# Swapping side chains on a minibinder for phosphoheptose isomerase

The target is phosphoheptose isomerase from Flavobacteriaceae: MISENLKEHIQVIEQTISKYEDDINFIASKCIKRLEAGGKIIIFGNGGSAADAQHMAAELVGSFSDKKRPALAAIALTTDTSTLTSISNDYSYDEVFSRQLEAFASEKDVVIGISTSGKSKNVINALQLGKERKSFVVGLSGNDGGQMNAVCDKNIIVCSNHTSRIQETHIFIEHSICDILDKHFLK

The starting binder has 67 residues: GPSPSEREARRLLRELRANAGDDDEMRRILRRMYPILFSAPGGTPEYRAIEAIVDEAEDELYRRRYR

Predicted structure:
Amino acid sequence: MISENLKEHIQVIEQTISKYEDDINFIASKCIKRLEAGGKIIIFGNGGSAADAQHMAAELVGSFSDKKRPALAAIALTTDTSTLTSISNDYSYDEVFSRQLEAFASEKDVVIGISTSGKSKNVINALQLGKERKSFVVGLSGNDGGQMNAVCDKNIIVCSNHTSRIQETHIFIEHSICDILDKHFLK
Amino acid sequence: GPSPSEREARRLLRELRANAGDDDEMRRILRRMYPILFSAPGGTPEYRAIEAIVDEAEDELYRRRYR
């Protein structure tokens, strides 16, 4: 029922932001610092979270609110089907994001892994690689945060076990970060 | 001299340090510092000065540095 979903949507977002607003601000400030140092924001996830990754990258490279700000360095690891199929065929699907990070990640970068369960192995493998490369490692998760808790510098654990509510909250957080960055990089 | 925003951020840093050991109160104070930082014009000496103050506050609360 739509109205019940709306009530849950509002409640989940309010609870999550109340708990994590400080961490979201911290993440945004590190994104600014890393971008100014010449780094980039690297984003990945599966299914709807792959779409979220591409969505956020587009808001940063293209524009979010104002076309006059410069393009911001961001890339989603979810879009190159040749890369995805090559890694899956020759190695495994567990490595589809970590293999790409092996080529791209440095200590100047921010790495954002998205997993509603907090347990997606390909996301965890990539976050671990980001940690080894001394990137700033961010998780967007749900449920109990899963194994992402052990590998992230900050893991935003949405206060829900319902995938739809988790993903709605993830995109709200992603847009909030984009708002902060957009304001900072406007001239 | 320091901008009004920089002076306010420094005042909040002093308040945060006065609450050392009370992580919840330190978080509340840090939360008030972020709007000051994000409202400062990017790429300016003012932003960098406020950023350094916020970095000190984060180090106090989290007991490590992020750069």

The site is mostly helical, spanning target D22 to E36 and I180 to F185, and mixes charged and nonpolar side chains. The binder meets it with its second and third helices. Every structure and binding effect here is computed, not measured.

## 1. Position 61

Does swapping L to F at position 61 increase predicted binding, decrease it or leave it unchanged?

Prediction: Increased. Neither residue holds a steady target contact from helix 3, so the effect is probably indirect. Elsewhere, binder L37 meets target S29, F38 meets A28, and S39 hydrogen-bonds to K183. F61 is carried forward.

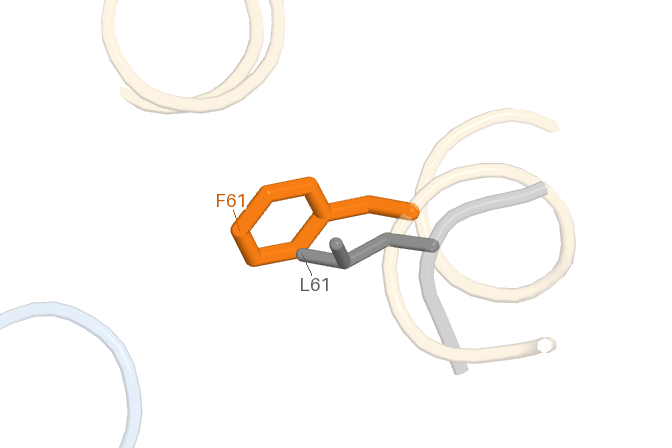
L to F at position 61, with no target residue nearby; close-ups show old side chains gray, new ones orange and target residues blue. Dashes in these pictures mark polar contacts in a single prediction; a bond that most other predictions lack is treated as absent in the text.

## 2. Position 40

Which direction does binding move with A to I at position 40?

Prediction: Sharply downward. In the loop after helix 2, A40 hydrogen-bonds through its backbone to target H184. I40 loses that bond, and the L37, F38 and S39 contacts just gained disappear. The larger side chain may displace the loop.

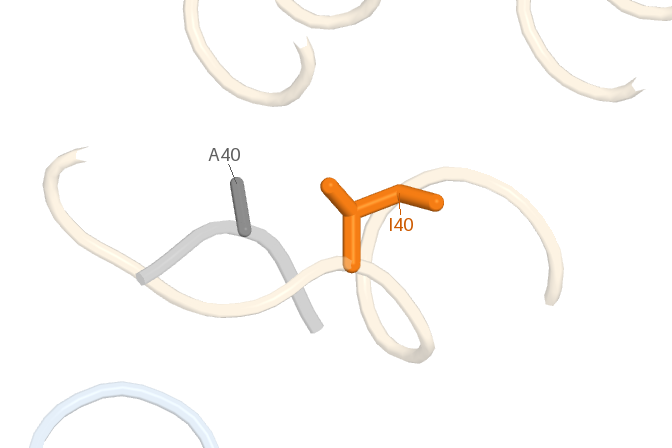
A to I at position 40, with no target residue nearby.

## 3. Position 40

Is A to H at position 40 predicted to strengthen or weaken binding?

Prediction: Greatly weaken it. The model can no longer place the binder reliably. A ring may be too bulky where alanine lets the backbone reach target H184.

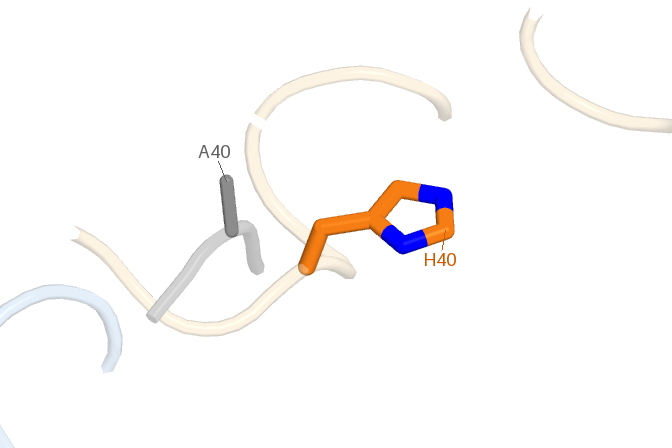
A to H at position 40, with no target residue nearby.

## 4. Position 31

Is binding increased, decreased or unchanged by R to E at position 31?

Prediction: Greatly decreased. R31, on helix 2, forms a salt bridge with target D22. With glutamate, no dependable complex emerges, plausibly because attraction becomes repulsion.

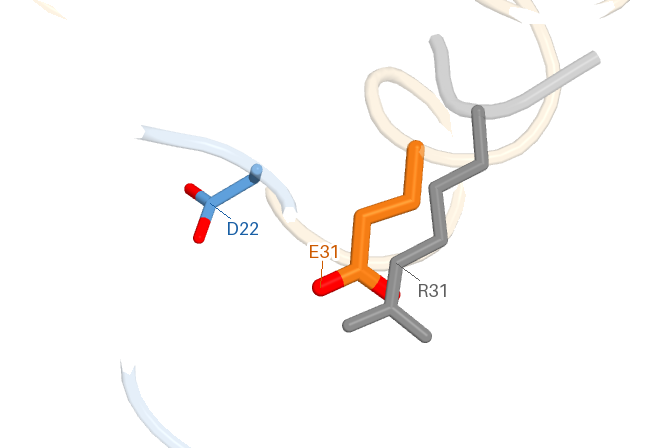
R to E at position 31, with target D22.

## 5. Position 27

Which way does binding go with R to F at position 27?

Prediction: Steeply downward. One helical turn from R31, binder R27 also pairs with target D22. Phenylalanine cannot supply that positive charge, which may explain why the binder's placement becomes uncertain.

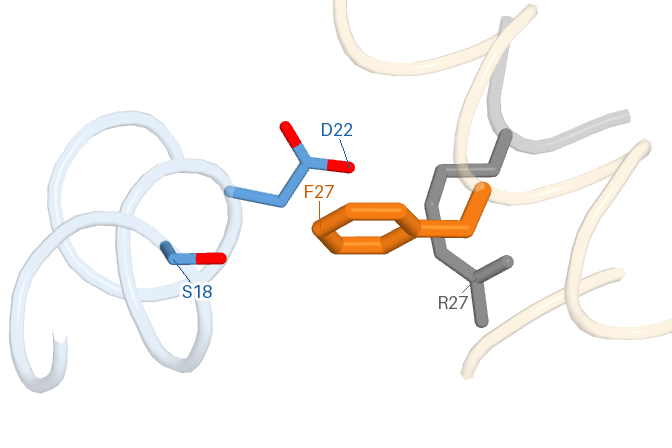
R to F at position 27, with target S18 and D22.

## 6. Position 42

Should G to Y at position 42 strengthen or weaken binding?

Prediction: Neither; it stays about the same. G42, in the loop, shares a backbone hydrogen bond with target H184. Tyrosine instead lies against target P70, H184, F185 and K187, while binder F38 gains a backbone bond to H184. Gains and losses may cancel, and G42 stays.

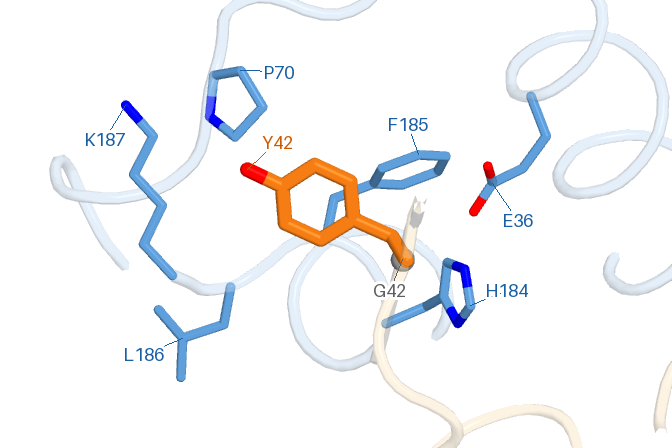
G to Y at position 42, with target residues including P70, H184, F185 and K187.

## 7. Position 47

How does Y to S at position 47 affect binding?

Prediction: It increases. Y47, on helix 3, rests against target I32, E36 and H184. Serine trades that packing for a hydrogen bond to H184, and the backbones of binder L37 and F38 also bond to H184. Removing the ring may let the binder settle closer there, outweighing the loss of binder E51's salt bridge to target K33. S47 is kept.

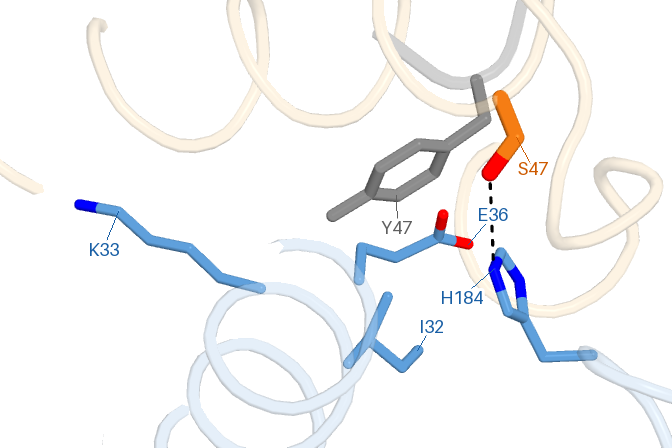
Y to S at position 47, with target I32, K33, E36 and H184.

## 8. Position 51

Which direction does binding move with E to M at position 51?

Prediction: Nowhere; it stays about flat. E51, on helix 3, touches target K33 and hydrogen-bonds to its backbone. Methionine gives up the bond but contacts I32, K33 and E36, and binder Y34 reaches target S29. The trade appears even, so the swap is dropped.

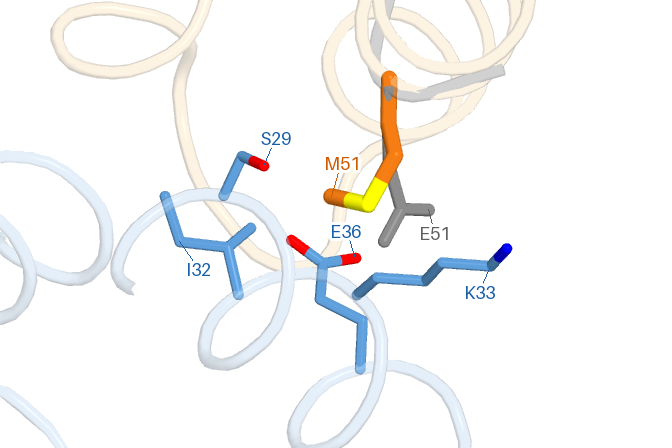
E to M at position 51, with target S29, I32, K33 and E36.

## 9. Position 51

Is E to I at position 51 predicted to strengthen or weaken binding?

Prediction: Strengthen it. Isoleucine replaces glutamate's hydrogen bond with packing against target I32, K33 and E36, and binder Y34 again reaches S29. Methionine has the same partners, so contacts alone do not explain the difference. A stiffer, branched side chain may better fit I32 and the carbon stems of its charged neighbors. I51 joins F61 and S47 in the best design so far.

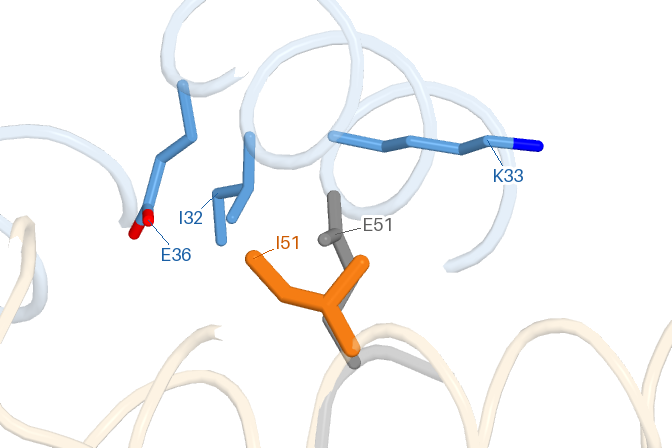
E to I at position 51, with target I32, K33 and E36.

## 10. Position 24

Is binding increased, decreased or unchanged by D to E at position 24?

Prediction: Essentially unchanged. This helix 2 position keeps its charge and has no lasting target contact either way. D24 stays.

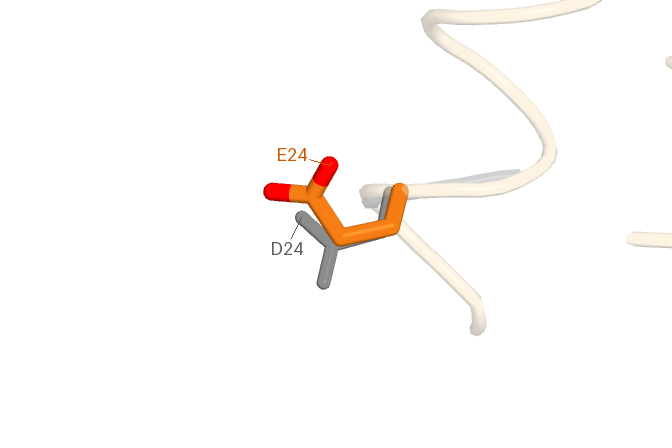
D to E at position 24, with no target residue nearby.

## 11. Position 58

Where does binding go with E to R at position 58?

Prediction: Far downward. From helix 3, E58 touches target F26, hydrogen-bonds to S29 and forms a salt bridge with K30. Arginine yields no trustworthy arrangement of the chains, probably because it puts positive charge beside that lysine.

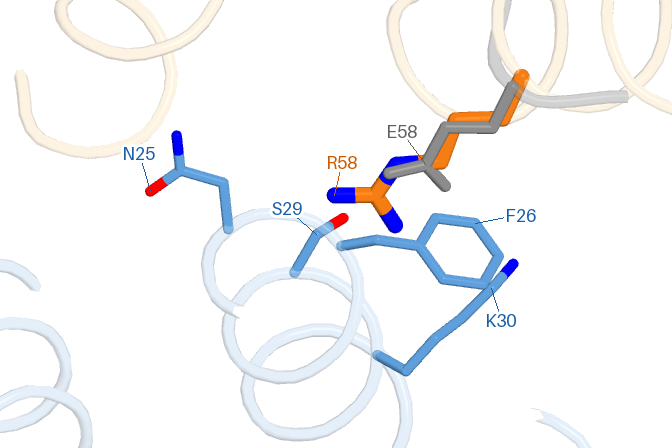
E to R at position 58, overlaid on the earlier design's pose, with target N25, F26, S29 and K30.

## 12. Position 40

Should A to M at position 40 strengthen or weaken binding?

Prediction: Weaken it. The backbone bond to target H184 survives, so the contacts do not explain the decline. The long side chain may be hard to accommodate and gains no partner. A40 stays.

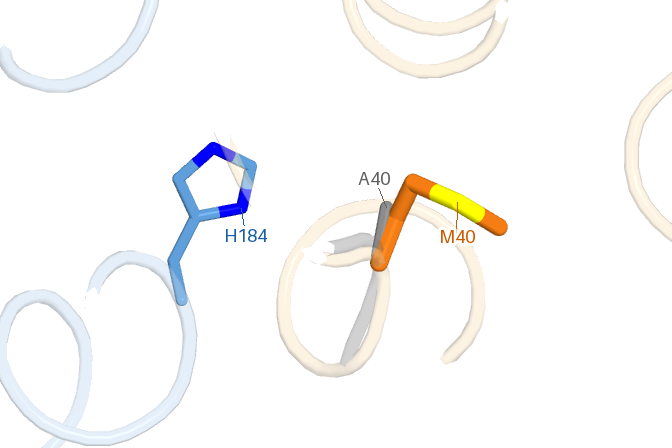
A to M at position 40, with target H184.

## 13. Position 40

How does A to V at position 40 affect binding?

Prediction: It is about unchanged. Valine preserves the bond to target H184 but is not adopted. As the smallest replacement tried, it suggests a size limit, although isoleucine and histidine were tested before positions 47 and 51 changed.

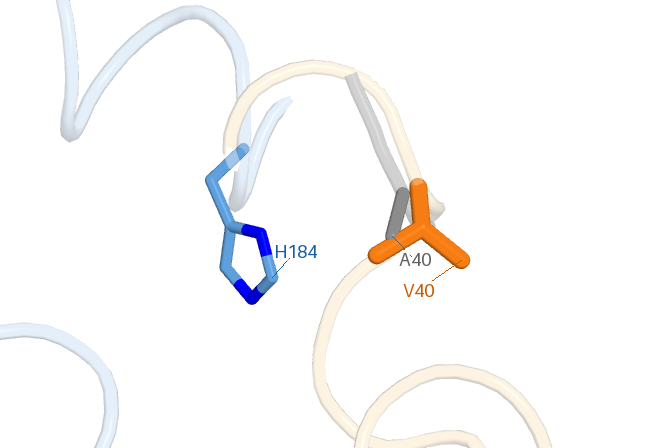
A to V at position 40, with target H184.

## 14. Position 47

Which direction does binding move with S to E at position 47?

Prediction: Sharply downward. S47 now hydrogen-bonds to both target E36 and H184. Glutamate keeps the H184 bond but brings negative charge beside E36, a likely source of repulsion. Its size may also count, as tyrosine's seems to. S47 stays.

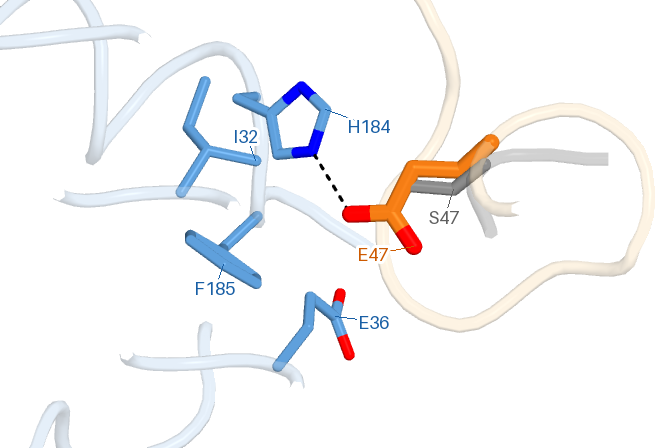
S to E at position 47, with target I32, E36, H184 and F185.

## 15. Position 41

Is P to K at position 41 predicted to strengthen or weaken binding?

Prediction: Neither, to any clear degree. In the loop, P41 only grazes target H184. Lysine reaches target K187, and binder Y66 meets F26 and K30, but these contacts bring no evident benefit. P41 stays.

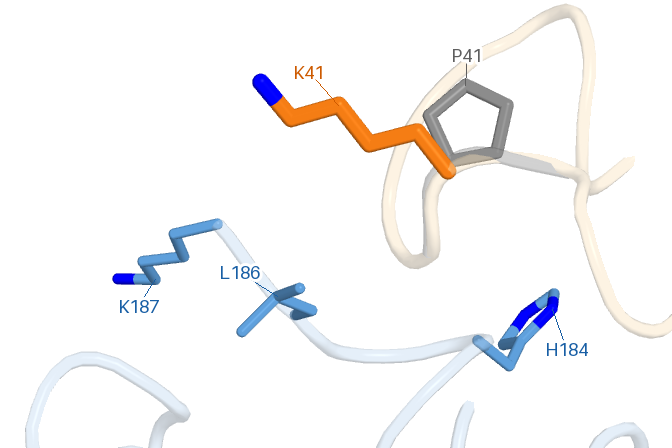
P to K at position 41, with target H184, L186 and K187.

## 16. Position 53

Is binding increased, decreased or unchanged by I to L at position 53?

Prediction: About unchanged. Neither of these similar nonpolar residues engages the target steadily from helix 3. I53 stays.

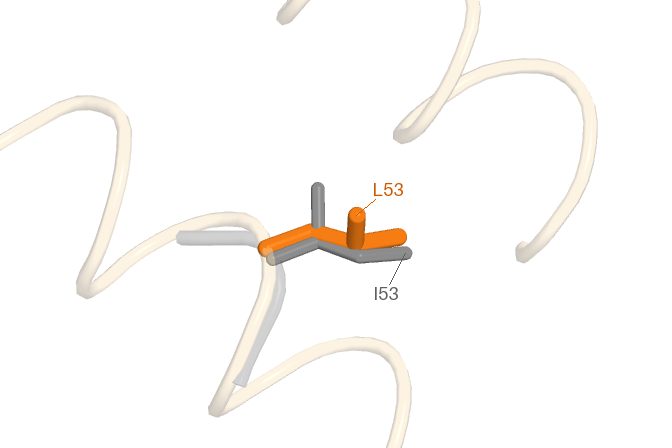
I to L at position 53, with no target residue nearby.

## What this target wants

Design 9 is the best overall, combining F61, S47 and I51, with a confidently modelled interface and far better predicted binding than the start.

Its sequence is: GPSPSEREARRLLRELRANAGDDDEMRRILRRMYPILFSAPGGTPESRAIIAIVDEAEDEFYRRRYR

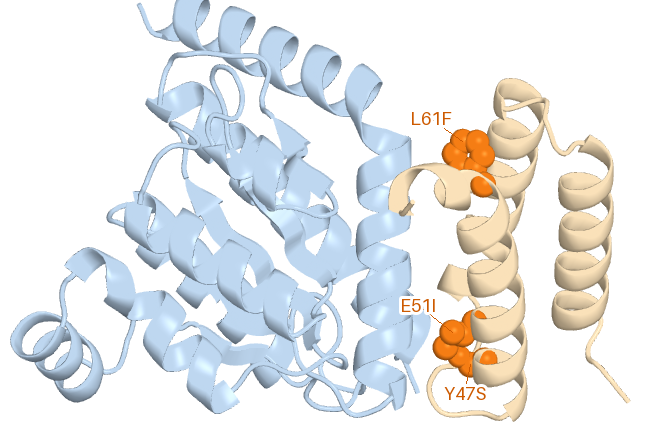
The final complex, with the target pale blue, the binder pale orange and side chains that differ from the start as orange spheres.

The predictions favor complementary charges: binder R27 and R31 against target D22, and binder E58 against K30. Binder D55 also pairs with K30 and K33, though it is never swapped.

They favor isoleucine at binder position 51, against target I32, K33 and E36. Binder Y34, L37, F38 and Y62, all untested, supply further packing along target N25 to I32, with F38 also reaching I180. F61 appears to help indirectly.

Near target H184, the predictions favor small side chains at two binder positions: serine at 47, and alanine or valine at 40. These appear to leave room for the binder's backbone to hydrogen-bond to H184. They disfavor larger residues at 40, removing the positive charge at 27, reversing the charge at 31 or 58, and placing glutamate at 47 beside target E36.